# A nanobody against a VRR-NUC domain-containing protein, mutant by mutant

The starting design was a nanobody that set all three CDRs against a VRR-NUC domain-containing protein, covering a strand and the helices beside it. Nothing here was measured: both the structures and the binding effects are computational predictions.

Target: MGSTLMTKEGRVQKYAKDRFEALGGLVRKLSYEGRSGAPDLLVILPGGIVWFVEVKKDENTKPDPHQLREHERMRKRGANVFVVGSFKQVDDLIASYYS

Starting nanobody: EVQLQASGGGLVQAGGSLRLSCAASGSINYINIAAWYRQSPGKERELVAKSSGATTIYADSVKGRFTISNDAAKNTVDLQMNSLKPEDTAVYYCNAYIEVLVRGVVSDENVWGQGTQVTVSS

Folding the sequences together gives this model.
Amino acid sequence: MGSTLMTKEGRVQKYAKDRFEALGGLVRKLSYEGRSGAPDLLVILPGGIVWFVEVKKDENTKPDPHQLREHERMRKRGANVFVVGSFKQVDDLIASYYS
Amino acid sequence: EVQLQASGGGLVQAGGSLRLSCAASGSINYINIAAWYRQSPGKERELVAKSSGATTIYADSVKGRFTISNDAAKNTVDLQMNSLKPEDTAVYYCNAYIEVLVRGVVSDENVWGQGTQVTVSS
């Protein structure tokens, strides 16, 4: 468990990291050098599966337009780009992918 | 609200082909994960095919015969079923994990479509 002083977004990110690691995932924070819009997490799962995961403060947080455009560009090339803002959304993502 | 509509089922002779289509409607930004499941009477629902990004997964019983395809521009997920066998007889359901964009808010929803009957005769 991380720090007890984490923000709400930090709690969702930690939860996501823990759940993805439980799947055998390697989880890394992602940033672009000199460019905006990178998803928060790079996740590499068994079988060479790659997820890019954006973590919102909560389910009602509006994403940055630059992020939305970058998600579109990544998806156009076949990338898995997911957006989560709650523990439930993390669980739903995993269930949808692996069930 | 987001809805999925499955279509394309019917009666076909063994060895024949069918194409199922799953159309998503509503405030859809992107279909992240799409799947086809099937259920025969007295059996549990089973995964047939799943697509996410460039990755596809097929049940062993349909590999080489069925192909899942995702058309993001049309918000459809199709299942091309070739070399059909009587054991493929089932109700087929589409399922999708969909990114919904309403008034600038992005949220993901897991949605099921109504089933479409596929019957393969000898």
């Amino acid at each position: 468990m991380g720090s007890t002083l984490m923000t709400k977004e930090g709690r969702v990110q930690k939860y996501a990291k823990d759940r993805f690691e439980a799947l055998g995932g390697l989880v890394r924070k992602l940033s672009y050098e000199g460019r905006s819009g990178a998803p928060d997490l790079l996740v590499i799962l068994p079988g060479g599966i790659v997820w890019f995961v954006e973590v919102k403060k909560d389910e009602n947080t509006k994403p940055d337009p630059h992020q939305l455009r970058e998600h579109e560009r990544m998806r156009k090339r076949g990338a898995n780009v997911f957006v989560v803002g709650s523990f439930k959304q993390v669980d739903d993502l995993i269930a949808s992918y692996y069930s | 609200e987001v809805q999925l509509q499955a279509s394309g089922g019917g009666l076909v002779q063994a060895g024949g082909s069918l194409r199922l289509s799953c159309a998503a409607s509503g405030s859809i930004n992107y279909i992240n994960i799409a799947a086809w499941y099937r259920q025969s009477p007295g059996k549990e629902r089973e995964l047939v095919a799943k697509s996410s990004g460039a990755t596809t997964i097929y049940a062993d019983s349909v590999k080489g015969r069925f192909t899942i395809s995702n058309d993001a521009a049309k918000n459809t997920v199709d299942l091309q079923m070739n070399s059909l066998k009587p054991e493929d007889t089932a109700v087929y359901y589409c399922n999708a994990y969909i990114e919904v964009l309403v008034r600038g808010v992005v949220s993901d929803e897991n949605v099921w479509g109504q089933g479409t009957q596929v019957t393969v005769s000898s």

Residues are numbered sequentially along each chain, not by an antibody scheme. CDR1 lay against target R75, F82, S96 and Y97. CDR2 hydrogen-bonded to target G78 and N80 and, through binder K50, to the backbone at the target's C-terminal end, which framework residue Y37 also reached. In CDR3, binder Y97 rested on the target's last helix, E99 formed a salt bridge with target R75, and V106 made a backbone hydrogen bond to target K56.

## 1. S52D+T55R+Y97L

Binder S52 hydrogen-bonded to target N80 and leaned on target Y97, which T55 grazed. The binder's own Y97 covered target D92, L93 and S96. With these substitutions, predicted binding suffered badly. No reliable pose emerged; a carboxylate crowded against the target's tyrosine, or the loss of the binder's ring, may have been responsible.

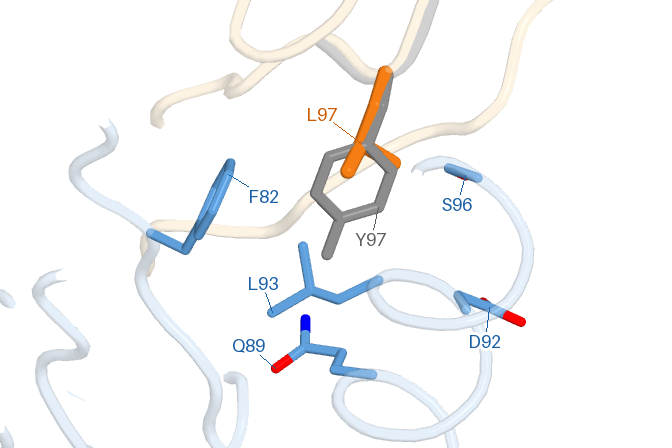
Y97L overlaid on the baseline pose near target D92, L93 and S96, with the old side chain gray, the new one orange and target residues blue. The close-ups each come from a single predicted structure, whose polar contacts are dashed; the discussion ignores those that don't recur across predictions.

## 2. K50E+G104D+D108H

Binder K50 donated hydrogen bonds to the backbone of target S96, Y97 and S99. G104 brushed target K62 and P63, and D108 brushed target V83 and Q89. If I had to sum up the prediction, it would be much worse. The complex was left uncertain, plausibly because glutamate would repel the oxygens that lysine had bound.

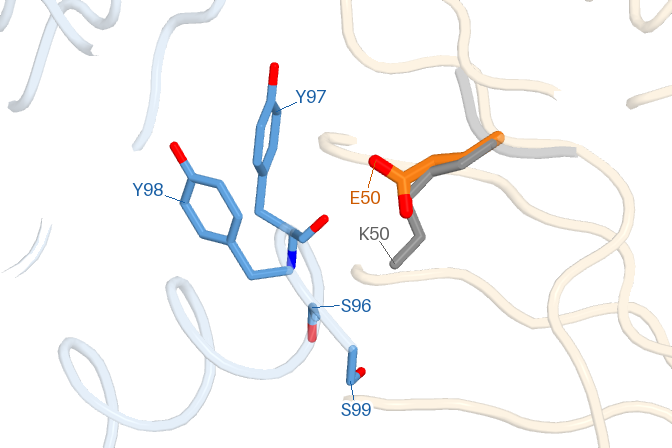
K50E on the baseline pose, beside target S96 through S99.

## 3. I33N+K50R+V106F

Binder I33 sat against target F82, S96 and Y97, K50 held the target's C-terminal backbone, and V106 lay on target P63 and V83. Against the target, this set made for a far poorer predicted binder, with no dependable placement. Asparagine may have been too polar for the aromatic patch, and the other two side chains too large.

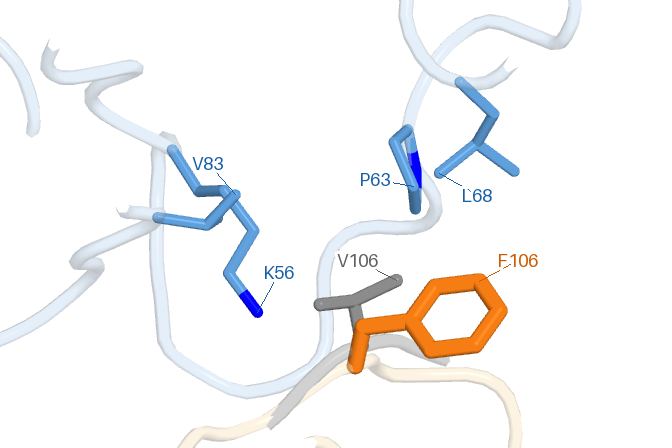
V106F on the baseline pose, among target K56, P63, L68 and V83.

## 4. N32T+I33P+G53V

Binder N32 hydrogen-bonded to target R75 and, like I33, touched target F82, while the G53 backbone bonded to target N80. The change seemed to hurt modelled binding severely, leaving no trustworthy pose. Proline and valine both restrict the backbone, so either CDR may have lost its shape.

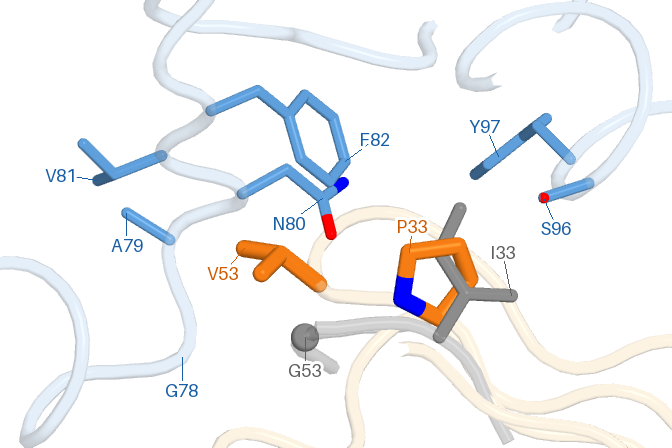
I33P and G53V on the baseline pose, near target N80, F82 and Y97.

## 5. N32F+G53S

Here the substitutions fell on binder N32, beside target R75 and F82, and G53, beside target N80. Binding was expected to fall far below the baseline. No convincing complex formed. Phenylalanine could not have kept the side-chain hydrogen bond, and even serine may have crowded the glycine's place.

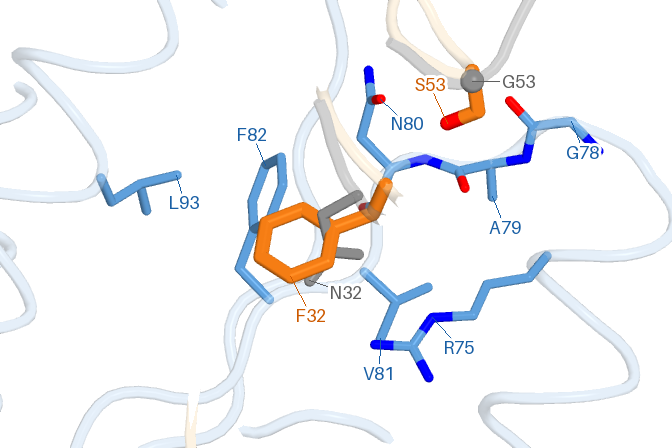
N32F and G53S on the baseline pose, near target R75, N80 and F82.

## 6. S52A+A54V+T55N

Binder S52 touched target N80 and Y97, A54 paired backbone to backbone with target G78, and T55 skimmed target Y97. With this trio, predicted binding improved, and the mutant became the baseline.

A52 gave up the bond to target N80 but stayed against target Y97. V54 kept the backbone pairing and added packing on target G78, while N55 only brushed target I49, N80 and Y97. A closer nonpolar fit probably outweighed the lost bond, though no substitution was tested alone.

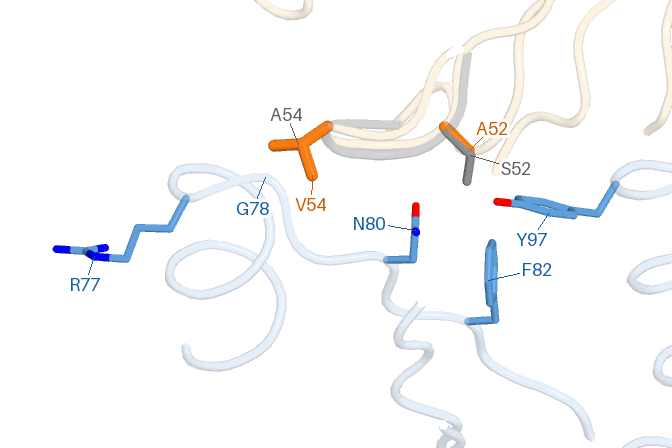
S52A and A54V with target G78, N80 and Y97.

## 7. A52N+V54L+N110Q

Binder A52 and V54 rested on target Y97 and G78 respectively, and N110 hydrogen-bonded to target S96. In short, the prediction was far worse. The binder could not be placed reliably; since every side chain grew, crowding was a reasonable suspect.

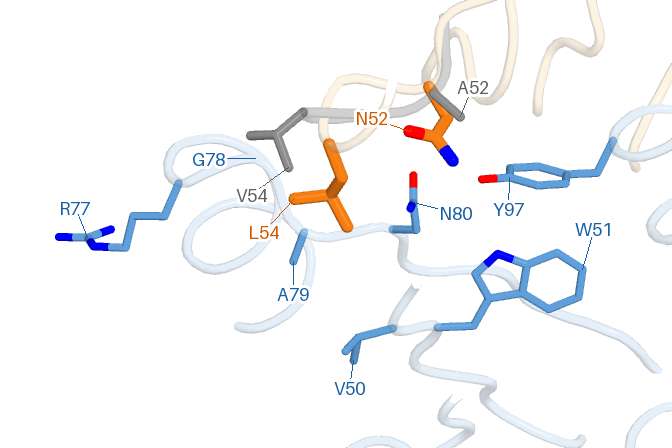
V54L and A52N on the baseline pose, near target G78, N80 and Y97.

## 8. Y97F+V105I

Binder Y97 lay across target D92, L93 and S96, and V105 against target N60 and K62. The pair made for a better predicted binder, and both were carried forward.

F97 and I105 kept the same partners, while binder N55 gained a hydrogen bond to target N80. Shedding the hydroxyl may have made the ring cheaper to bury, or isoleucine may have fitted more snugly, but the local contacts did not explain the gain.

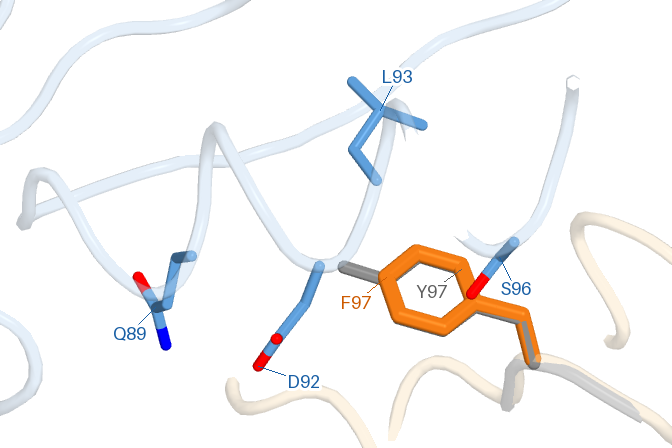
Y97F against target Q89, D92, L93 and S96.

## 9. N29D+F97I

Binder N29 only just reached target R75, whereas F97 sat on the target's last helix. The change seemed to do great harm to predicted binding, and the pose became uncertain. A branched side chain may have been a poor substitute for the flat ring, although the new aspartate could also have contributed.

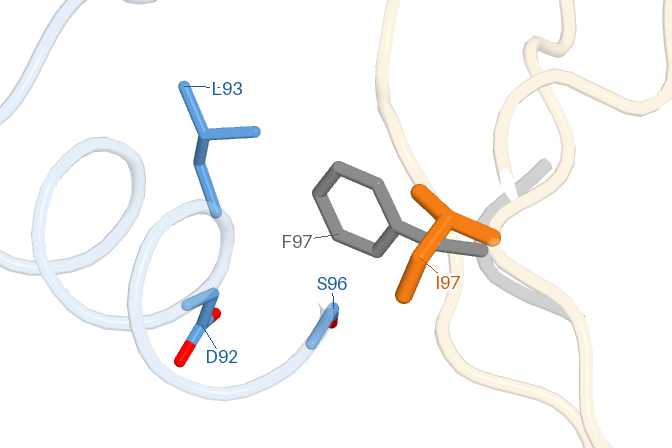
F97I on the baseline pose, facing target D92, L93 and S96.

## 10. Y30A+F97Y

Binder Y30 leaned on target R75, and F97 on target D92, L93 and S96. Binding was expected to drop sharply from the baseline. Both new residues kept those partners, so the contacts offered little explanation. Alanine perhaps covered too little of the arginine, adding to any cost of restoring the hydroxyl.

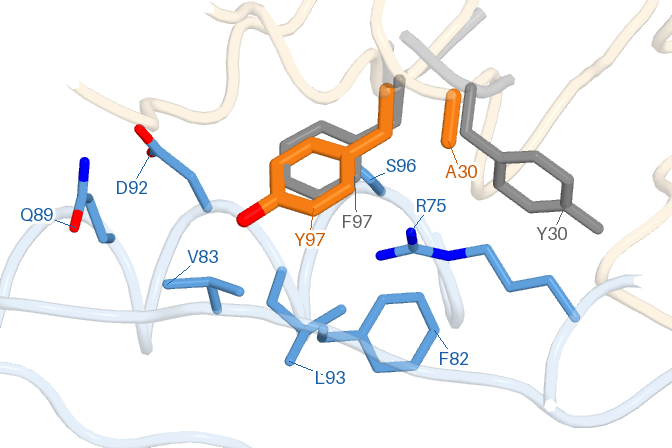
F97Y and Y30A with target R75, D92, L93 and S96.

## 11. Y30R+G104D+D108S

Binder Y30 lay against target R75, G104 grazed target K62 and P63, and D108 grazed target V83 and Q89. Computed binding suffered heavily.

R30 formed a salt bridge with target E72, D104 met target K62, and S108 bonded to the backbone of target V83. Binder N55 also bonded to target Y97, and F97 reached target F82. However, R30 pressed a positive charge against target R75, which lost its hydrogen bond to binder N32. That disturbance may have outweighed all the additions.

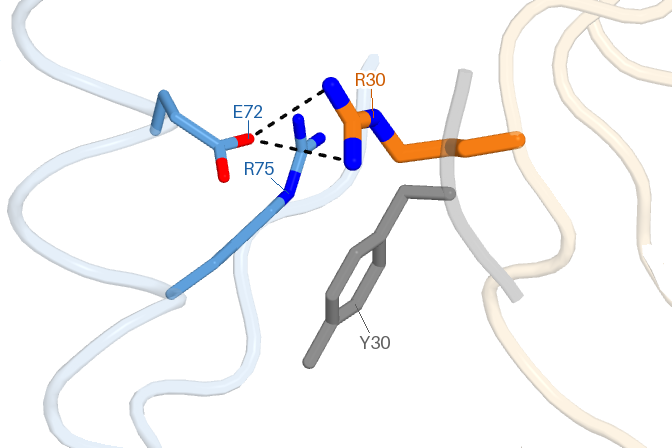
Y30R beside target E72 and R75.

## 12. A52Q+F97R

Binder A52 touched target Y97, and F97 covered target D92, L93 and S96. The computed verdict was much worse, with no credible pose. Long polar side chains were probably hard to accommodate on these partly nonpolar surfaces, even with target D92 available to the arginine.

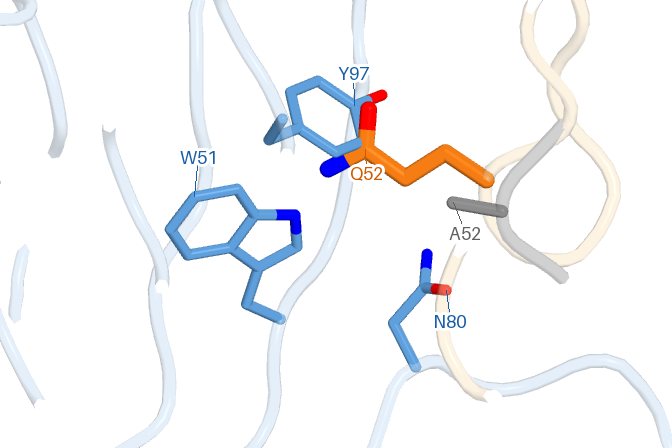
A52Q on the baseline pose, near target W51, N80 and Y97.

## 13. G53T+I105L

The backbone of binder G53 bonded to target N80, and I105 rested on target N60 and K62. These substitutions made for a far weaker predicted binder whose position was unresolved. I suspect the loss of glycine, which allows close approach and unusual backbone angles, though leucine could not be cleared.

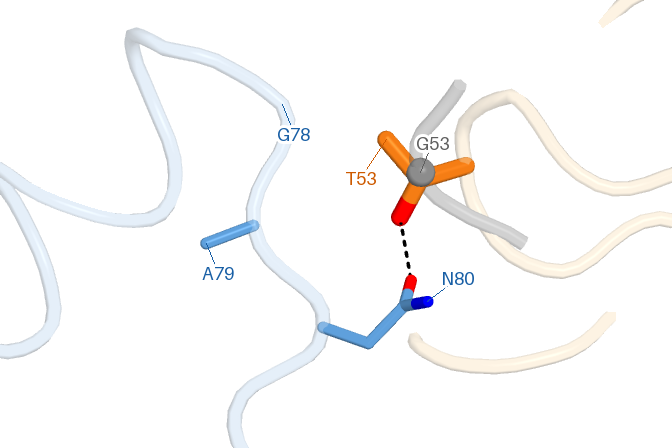
G53T beside target G78, A79 and N80.

## 14. G53V+G104A

Both substitutions replaced binder glycines, one bonded to target N80 and the other lightly touching target K62 and P63. The change seemed to hurt greatly in the prediction, and no pose was persuasive. Added side chains may have strained either loop, with position 53 the recurring suspect.

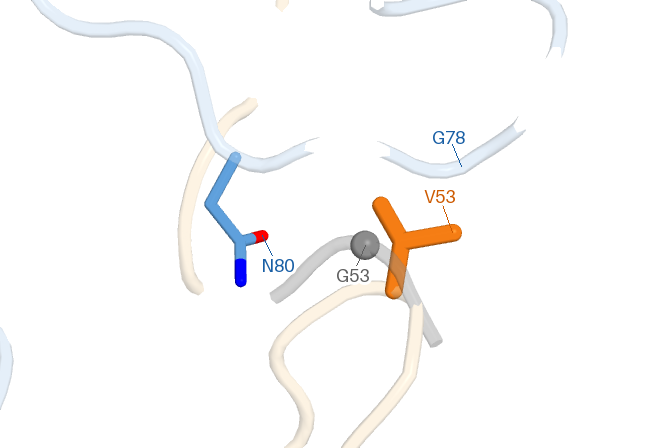
G53V beside target G78 and N80.

## 15. I33E+K50S

Binder I33 nestled against target F82, S96 and Y97, and K50 bonded to the backbone of the latter two. Binding was expected to decrease steeply. The pose was unreliable, but burying a carboxylate among aromatics is usually costly, and serine was probably too short to replace lysine.

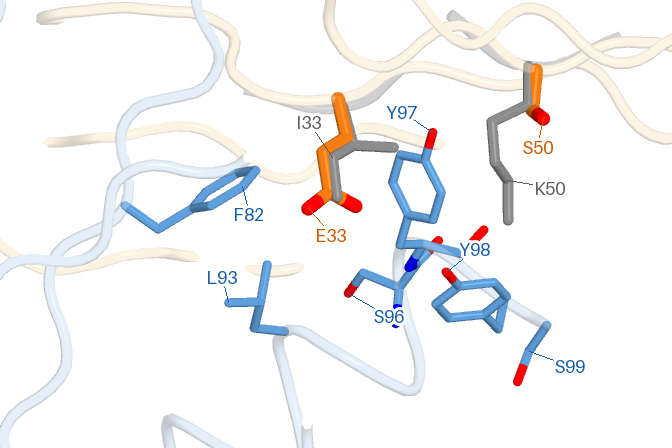
I33E and K50S on the baseline pose, near target F82, S96 and Y97.

## 16. F97Y+I105V+D108N

Binder F97 lay on the target's last helix, I105 met target N60 and K62, and D108 skimmed target V83 and Q89. Predicted binding was essentially unaffected, and the baseline stood.

Binder Y97 kept the helix contacts, V105 retained only target K62, and N108 hydrogen-bonded to the backbone of target V83. Since the two reversions undid an earlier gain, D108N may have compensated through that bond.

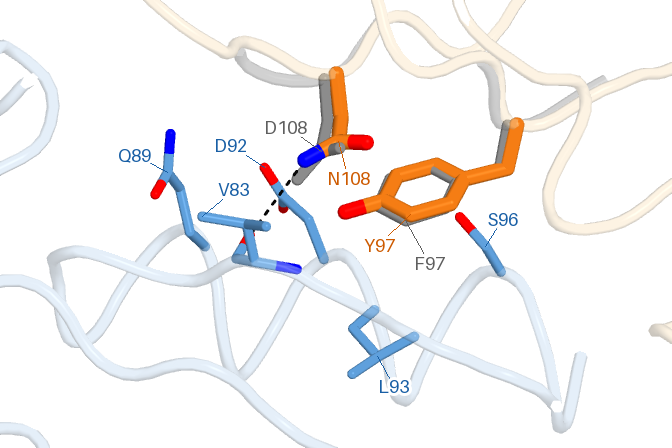
F97Y and D108N with target V83, Q89, D92, L93 and S96.

## 17. K50S+N55M

Binder K50 held the backbone of target S96 and Y97, and N55 hydrogen-bonded to target N80. Put briefly, the prediction was far worse. No well-defined complex remained, probably because neither short serine nor nonpolar methionine could reproduce those bonds.

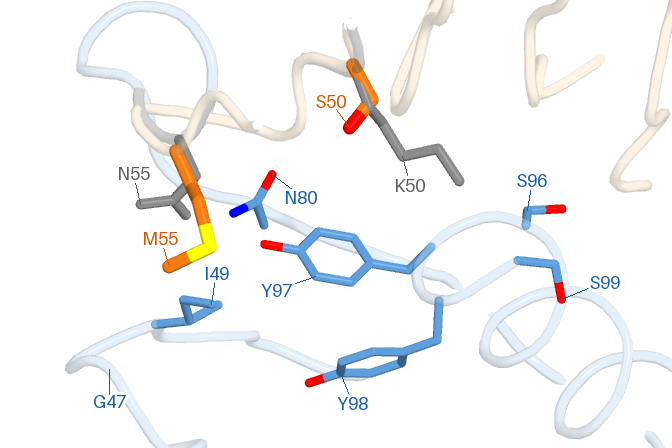
K50S and N55M on the baseline pose, near target N80, S96 and Y97.

## 18. Y30N+I57R

Binder Y30 rested on target R75, while I57 had no consistent contact. Together the substitutions made for a better predicted binder, and both were kept.

N30 still lay against target R75, so a ring was not essential there. R57 bonded to the backbone of target S99, and binder K50 gained a bond to that residue too. Binder I105 lost touch with target N60, and N110 lost its bond to target S96. Extra positive charge near the target's C-terminus plausibly outweighed those losses, although I57R was not tested alone.

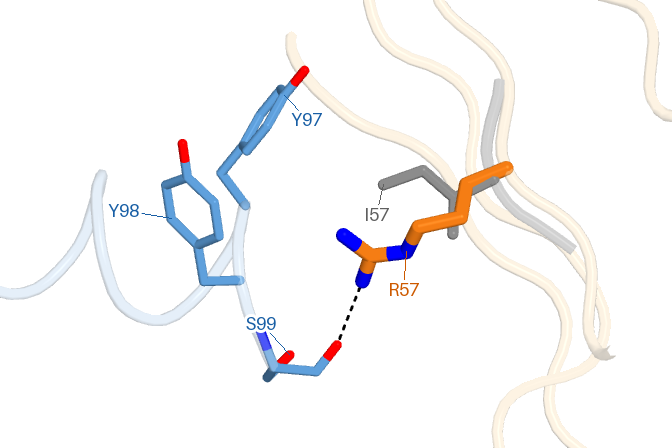
I57R beside target Y97, Y98 and S99.

## The best design and what the target wants

The best design carried Y30N+S52A+A54V+T55N+I57R+Y97F+V105I, accumulated from mutants 6, 8 and 18. It was predicted to bind far better than the start, with a confidently modelled interface.

Final nanobody: EVQLQASGGGLVQAGGSLRLSCAASGSINNINIAAWYRQSPGKERELVAKSAGVNTRYADSVKGRFTISNDAAKNTVDLQMNSLKPEDTAVYYCNAFIEVLVRGIVSDENVWGQGTQVTVSS

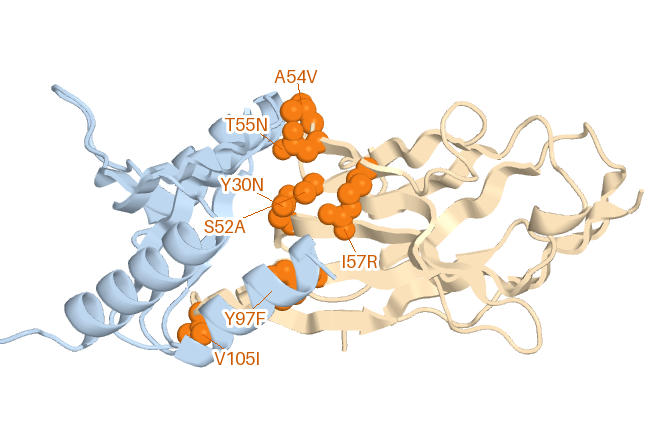
The final complex, with the target pale blue, the binder pale orange and side chains that differ from the start as orange spheres.

The predictions favored a compact CDR2 against target G78, N80 and Y97: a small residue at binder position 52, glycine at 53, valine at 54 and a hydrogen-bonding asparagine at 55. They favored long, positive donors at binder 50 and 57, namely lysine and arginine, reaching target S99 where the modelled chain ended.

On the target's last helix, they preferred an aromatic ring at binder 97 and nonpolar isoleucine at 33, with binder N32 beside target F82. Target R75 was served by the salt bridge from binder E99 and a neutral tyrosine or asparagine at 30. Aliphatic side chains at binder 101, 105 and 106 covered target L68, K62, P63 and V83.

The predictions disfavored mutants that replaced binder K50, G53, N32 or I33, put larger polar residues at 52, removed the ring at 97, or set a positive charge beside target R75. Because substitutions always came in groups, each of these is an inference. Overall, the modelled target favored modest refinements of existing packing and a complementary charge at the rim, with the backbone hydrogen bonds to target K56, G78 and N80 left in place.